A nanobody against a bacterial Hpt domain

A single phenylalanine is the only aromatic residue in the site we are looking at. Around it lie leucines and an isoleucine, with acidic and small polar side chains at the margins. This mostly helical surface belongs to our target, a bacterial Hpt domain-containing protein.

Here is the target: MDLKELGENLGLELDEFVEIVKLFVSTADSDIEKIKNAIWKKDAESASEAAHSLKGSAGNLGFMEMSDIALNAEKNASDNNLTGFEDVTKILTEKLNEVKSLLQKL

And here is the starting nanobody, our binder: QVQLQESGGGLVQPGGSLRLSCAASGSLSDHTAVGWYRQVPGKERELVATITSDNDVSFADSARGRFTISRGNAKNTVYLQMNNLKPEDTAVYYCWSFDLGSPAGRTWGQGTQVTVSS

Computed backbone of the complex, before any changes:
């Protein structure tokens, strides 16, 4: 994963893209927490909304693995199916930590 | 799709101050970064400052300590306060925004001229 290359795909210089990725990390952390809370409350609608948000933001920046995981989570939550969502949030957190690590090397 | 309108540019003497405004046509989402570029004719644009919806700010080295960036009370306006202006700050200043939830990505304004001259 190369932040310079991802930024170039959006017409952004690296310093511009880094600021947008910082915002993504903050909003993705919030979306993952919303999914965790939705699991606890058994609230599939809230899980679907948070997954939809994460899918969109990750996809728009080119974080396609996270976007694909979030898309599947959104579909399952829309069907009122939260089976396996604790593992989904764990995987999403790991992917997000990889992004955070890339920011720290800058 | 949000449209951006810059204002507040003008002619100012060295050491003077200007406040630029960037007005969005609608409310900016909680997933938005807003910033300012400037461009001197014949040169590539330079990122000057950014502010995110969670109020994280960043500045280019050339602006640090002299400029501040802030959001207005309504979620549709961002300000760039420029103090101790120098002739090398002369440029067209463009507001831009990036909404994480938008597939269109970044939006730019039309620009406002800042001229620092005796």

Everything we say about structures and binding comes from computational prediction, with nothing measured. Numbering runs sequentially along each chain and follows no antibody scheme. Each variant is made from, and compared with, the best design so far, which we call the parent. Edits are always in the binder.

1. We begin with H31T, A33Q, P103S and R106N. Binder H31 rests on target T27, while A33 and P103 only graze the target. Binder R106 hydrogen-bonds to the target's G11 backbone, lies against L12 and forms a salt bridge with E16. The variant is predicted to associate far less readily than the parent, and its placement becomes uncertain. Losing the salt bridge may matter, but we cannot separate the four edits.

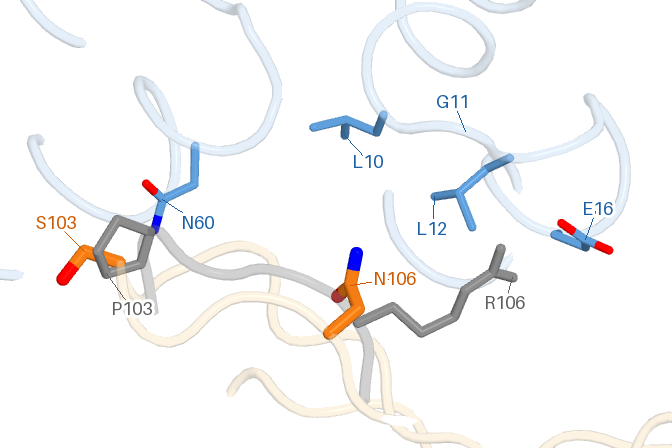
R106N and P103S, overlaid on the parent's pose near target G11, L12, E16 and N60, with old side chains gray, new ones orange and target residues blue. Here and below, any dashes link polar atoms that lie close in one sampled model; the text counts only contacts that most of the models share.

2. Next come S53Y, D54S, S102G and R106T. Binder S53 brushes target L23, D54 hydrogen-bonds to target S26, and the S102 backbone bonds to target N60. As for predicted binding, it ends up worse. G102 keeps the backbone bond, but Y53 and S54 find no steady partner, and T106 retains only target L12. The shorter side chains at 54 and 106 probably cannot reach their polar partners.

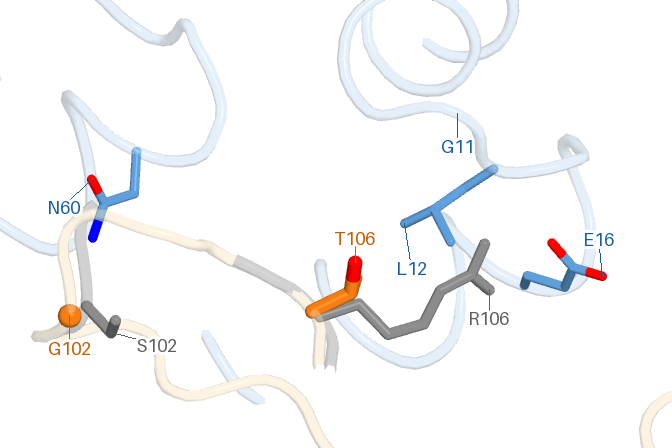
R106T and S102G beside target G11, L12, E16 and N60.

3. Now we take D54E alone, lengthening the CDR2 acid that bonds to target S26. The edit is computed to be about neutral for binding. Glutamate makes the same hydrogen bond, so the position seems to have room for either acid.

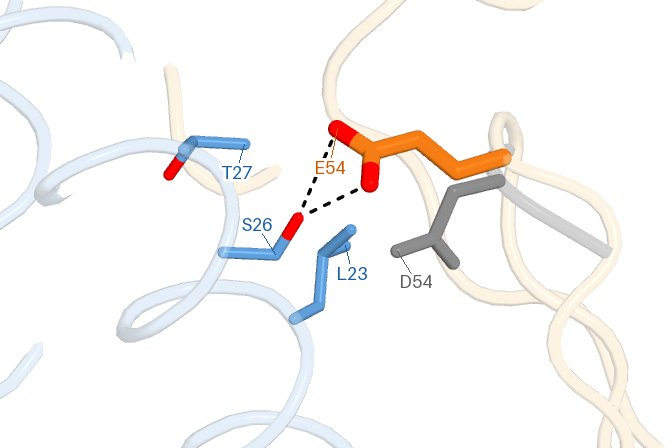
D54E with target L23, S26 and T27.

4. Consider D30F, T32I, D56E and P103Y. Binder D30 has no steady partner, T32 and P103 skim target L23 and N60, and D56 sits near the like charge of target E19. With these edits, predicted affinity falls sharply, and no reliable pose emerges. Added bulk may disturb the loops, though the old contacts do not explain so large a loss.

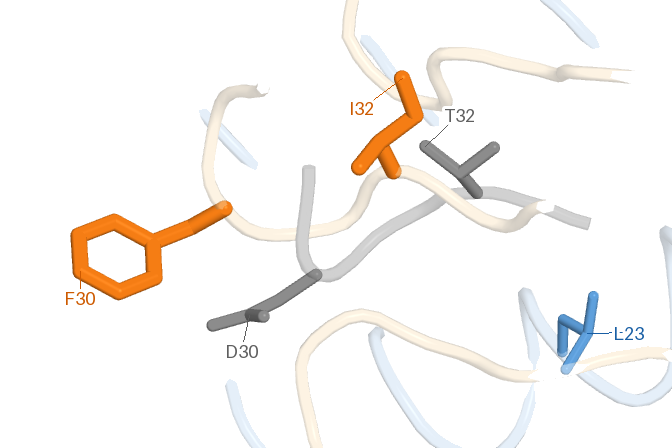
T32I and D30F near target L23.

5. Here T32I is paired with S58A. The old residues lightly touch target L23 and E19, respectively. The pair is likely very detrimental to binding, and again the pose is unresolved. T32I is shared with the previous variant, which makes it a suspect, but neither variant isolates it.

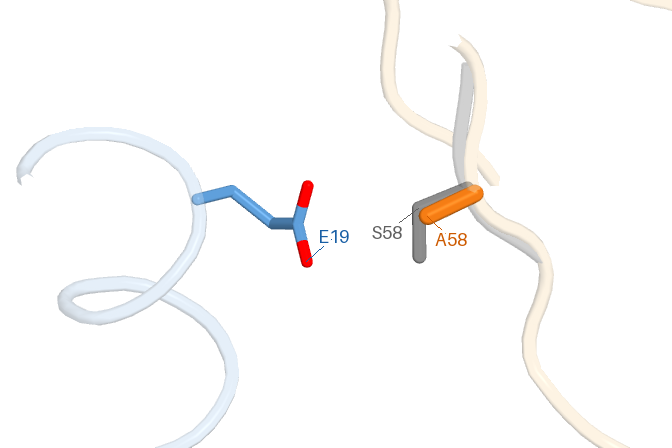
S58A, overlaid on the parent's pose, beside target E19.

6. We move to CDR3 with F98G and G101S. Binder F98 nestles among target L10, L12, I20 and L61, whereas G101 just brushes N60. Predicted affinity goes far down, with no dependable placement. Removing a ring from that hydrophobic cluster is the likeliest cause, although G101S may contribute.

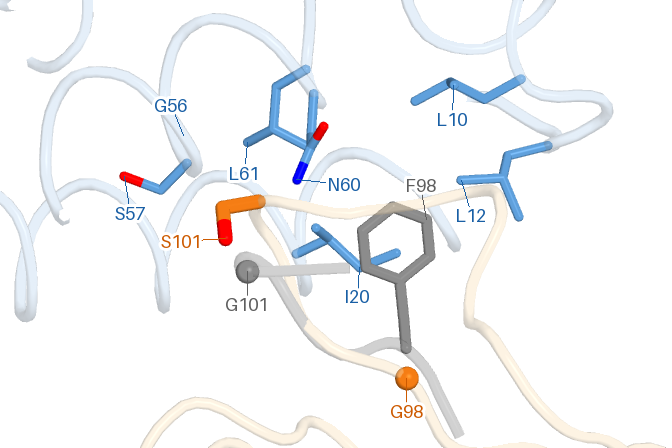
F98G and G101S, overlaid on the parent's pose, with target L10, L12, I20, N60 and L61.

7. Take T32S, S58W, G101W and S102V. The first three old residues graze target L23, E19 and N60, and the S102 backbone bonds to N60. This variant is expected to associate about as readily as the parent. W58 now leans on target E19 and W101 on target S53 and S57, but the bond from 102 goes, and binder F98 loses target L10. Gains and losses may cancel.

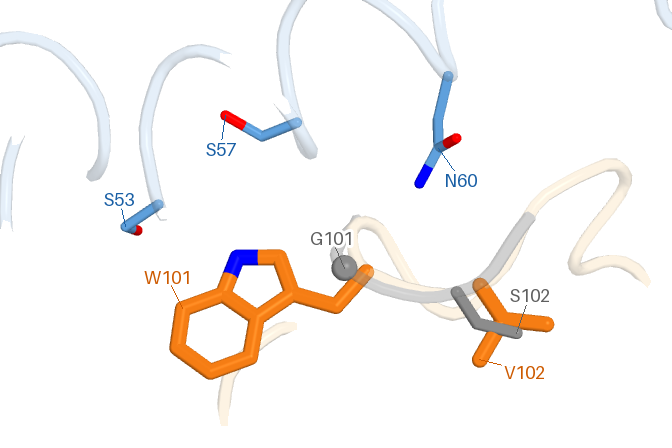
G101W and S102V with target S53, S57 and N60.

8. F98M exchanges the ring in the target's hydrophobic cluster for a flexible chain. In the model, the nanobody ends up binding worse. M98 touches target E16 and I20, giving up all three leucines, and new contacts elsewhere do not make up for it. Hydrophobicity alone seems insufficient here, with shape mattering too.

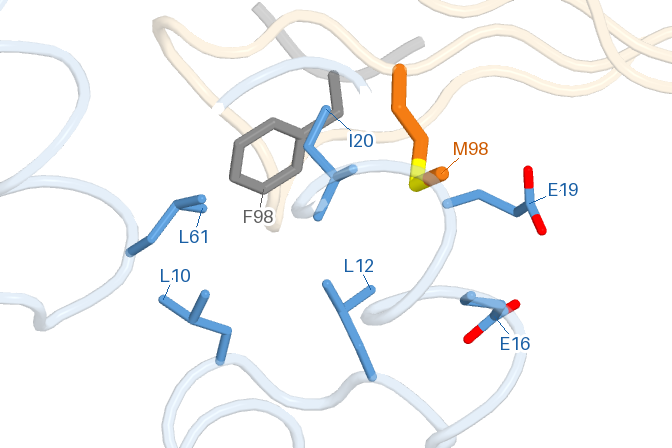
F98M among target L10, L12, E16, I20 and L61.

9. D56S removes the binder acid lying close to target E19. The edit is predicted to be favorable for binding, and this variant becomes the parent. S56 makes no steady contact, so the benefit plausibly comes from relieving repulsion between two negative charges.

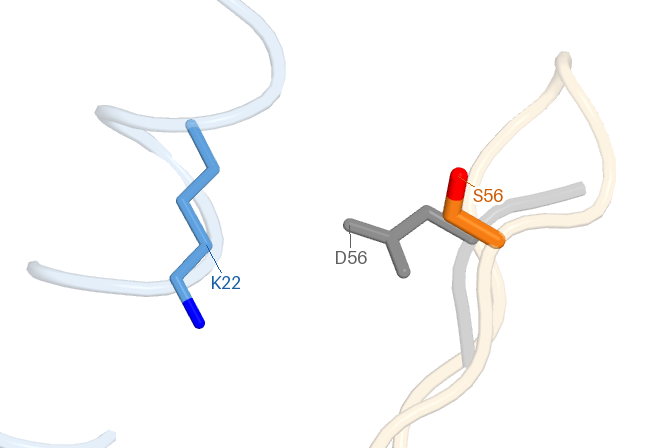
D56S near target K22.

10. Now we have T32I, A33L, F98G and S102R. Binder T32 and A33 skim target L23, S102 skims N60, and F98 fills the hydrophobic cluster. With this set, computed affinity drops steeply and the pose is undetermined. Both T32I and F98G have appeared in earlier losses, so we learn little about the other two edits.

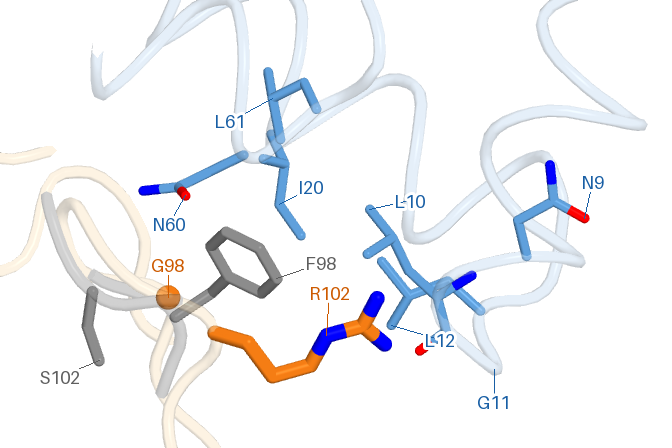
S102R and F98G, overlaid on the parent's pose, near target L10, L12, I20, N60 and L61.

11. D54G strips away a side chain that, in this parent, only just meets target S26. It is likely detrimental to binding. G54 has no steady contact, and binder R45 loses its bond to the target's G11 backbone. Since glutamate was tolerated, the loop may need the reach of an acid, or glycine may leave it too loose.

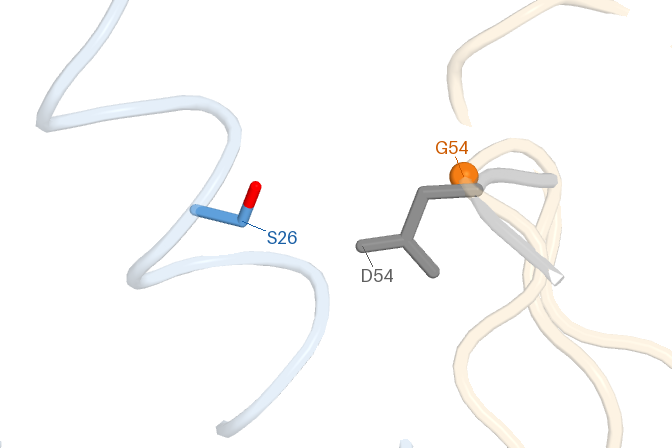
D54G beside target S26.

12. We turn to CDR1 with H31Y and A33L. Binder H31 rests on target T27, and A33 grazes target L23. Predicted affinity goes up, and we carry both edits forward. Y31 keeps T27, adds target S53 and hydrogen-bonds to target D31, while L33 settles against target E19 and I20. The larger side chains appear to fill unused space, though we cannot divide the credit.

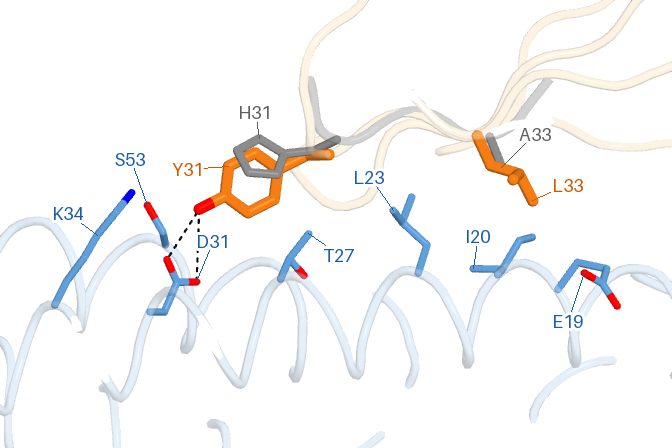
H31Y and A33L with target E19, I20, L23, T27, D31 and S53.

13. Next are Y31I and S58Y. Binder Y31 has the contacts we just saw, and S58 now hydrogen-bonds to target E19. The variant is modelled to associate about as readily as the parent, which we keep. I31 only brushes target L23 and T27, while Y58 lies against E19. Either the new ring compensates, or Y31 matters less than its contacts suggest.

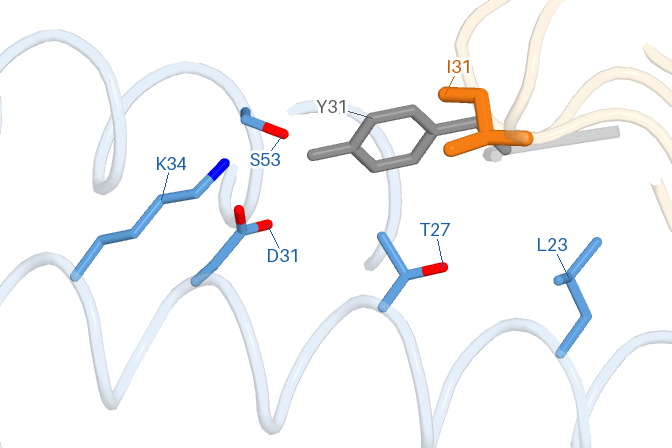
Y31I near target L23, T27, D31 and S53.

14. L100E edits a leucine surrounded by target L23, F24, T27, S57 and L61, with its backbone bonded to N60. The binder ends up binding far worse in the prediction, with no trustworthy pose. Here a single edit is responsible, presumably because burying a carboxylate against F24 and the leucines costs too much.

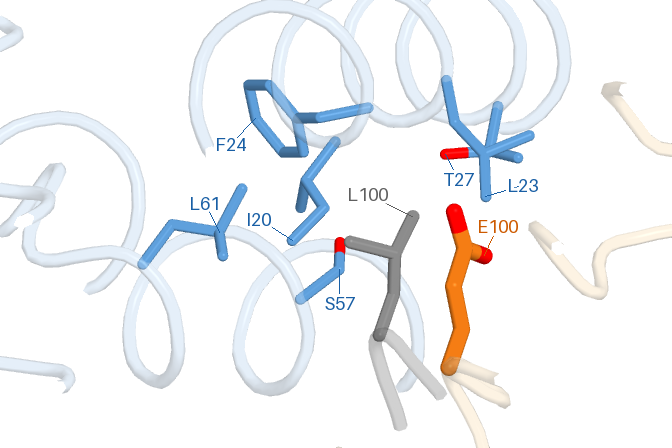
L100E, overlaid on the parent's pose, among target L23, F24, T27, S57 and L61.

15. Now consider Y31H and F98Y. Binder Y31 meets target T27, D31 and S53, and F98 meets target L12, I20 and L61. The pair is computed to be strongly unfavorable for binding. H31 keeps only T27, while Y98 keeps all three neighbors. Isoleucine at 31 also lost the D31 bond with no net cost, so we may suspect the new hydroxyl at 98, in nonpolar surroundings.

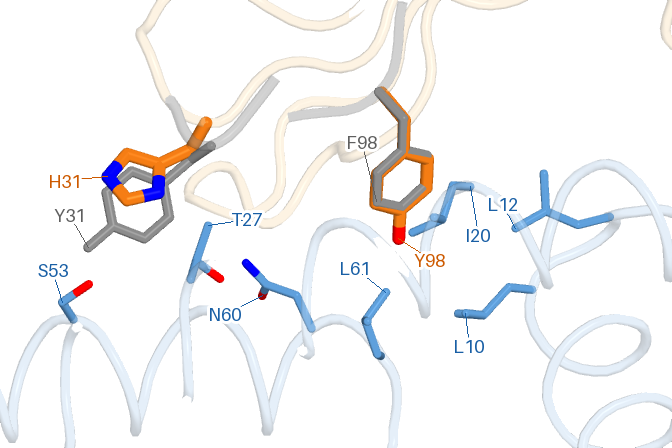
F98Y and Y31H with target L12, I20, T27, S53 and L61.

16. Here we have L28I, S56D, V57A and G101R. The first three old residues have no steady target contact, and G101 grazes target N60. With these edits, predicted affinity rises, and all four pass into the new parent. R101 lies along target S53, hydrogen-bonds to it, and bonds through its backbone to N60. As the only edited residue making contact, it is the likeliest source of a gain that comes despite the return of D56.

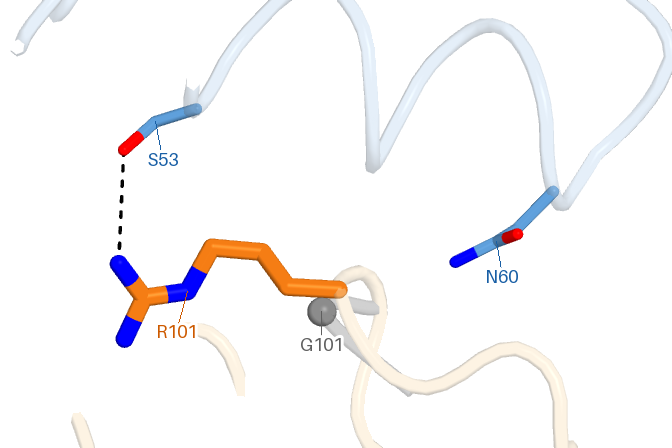
G101R with target S53 and N60.

17. Take D30N, Y31V, S102L and R106I. Binder D30 skims target L23 and T27, Y31 holds T27, D31 and S53, the S102 backbone bonds to N60, and R106 meets L12 and E16. The set is likely highly detrimental to binding. L102 keeps its backbone bond, but N30 and V31 have no steady partners, I106 loses the salt bridge, and binder R101 leaves target S53. Weakening both ends of the interface probably lets the nanobody shift.

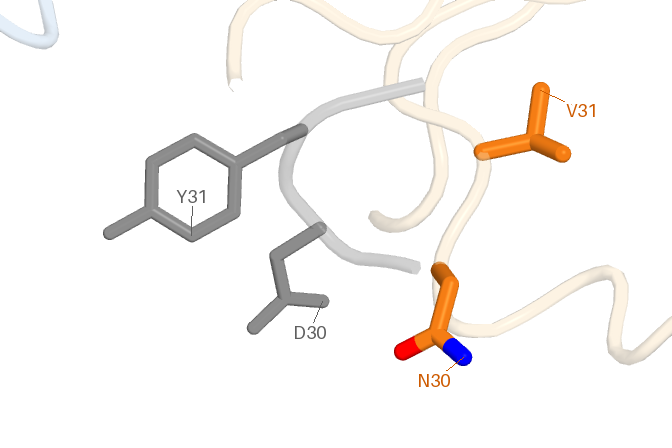
Y31V and D30N, with the parent overlaid on the variant's pose.

18. We come to R101Y and P103N. Binder R101 engages target S53 and N60, and P103 lightly touches N60. Predicted affinity goes down a long way. Y101 keeps the arginine's contacts and adds target S57, yet binder Y31 loses target D31 and S53. The ring may displace Y31, or the proline may have braced CDR3; this pair cannot tell us which.

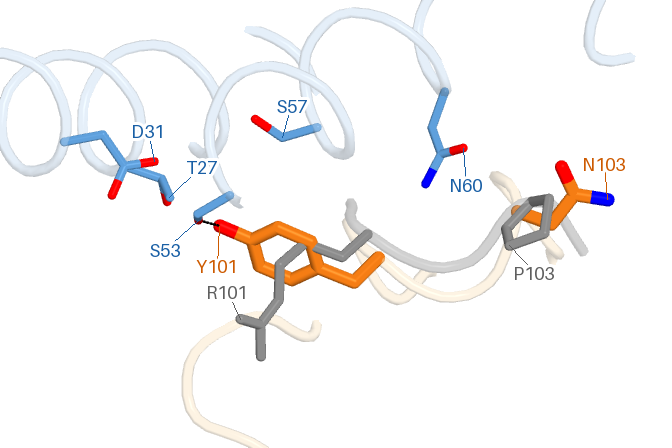
R101Y and P103N near target T27, D31, S53, S57 and N60.

The best design overall is variant 16, predicted to bind far better than the start, with a confidently modelled interface. It carries L28I, H31Y, A33L, V57A and G101R, and position 56 is aspartate again.

Its sequence is: QVQLQESGGGLVQPGGSLRLSCAASGSISDYTLVGWYRQVPGKERELVATITSDNDASFADSARGRFTISRGNAKNTVYLQMNNLKPEDTAVYYCWSFDLRSPAGRTWGQGTQVTVSS

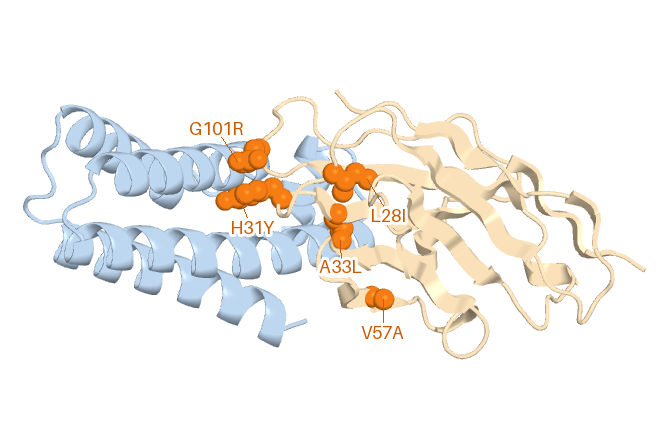
The final complex, target pale blue and binder pale orange, with side chains that differ from the start as orange spheres.

So what does this target want? The predictions favor a hydrophobic center in CDR3: binder F98 against target L12, I20 and L61, and binder L100 against L23, F24 and L61. Around it they favor long polar side chains, with binder R45 and R106 pairing with target E16 and binder R101 reaching target S53, while the CDR3 backbone bonds to target N60. In CDR1 they favor Y31 together with L33, although Y31 can be traded away alongside S58Y.

They also favor an acid at binder 54, and serine over aspartate at 56, though that serine was never tried in the final design. They argue against a negative charge at 100 and against swapping out the phenylalanine at 98. More tentatively, since these edits always came with others, they argue against T32I and against replacing P103 or R106.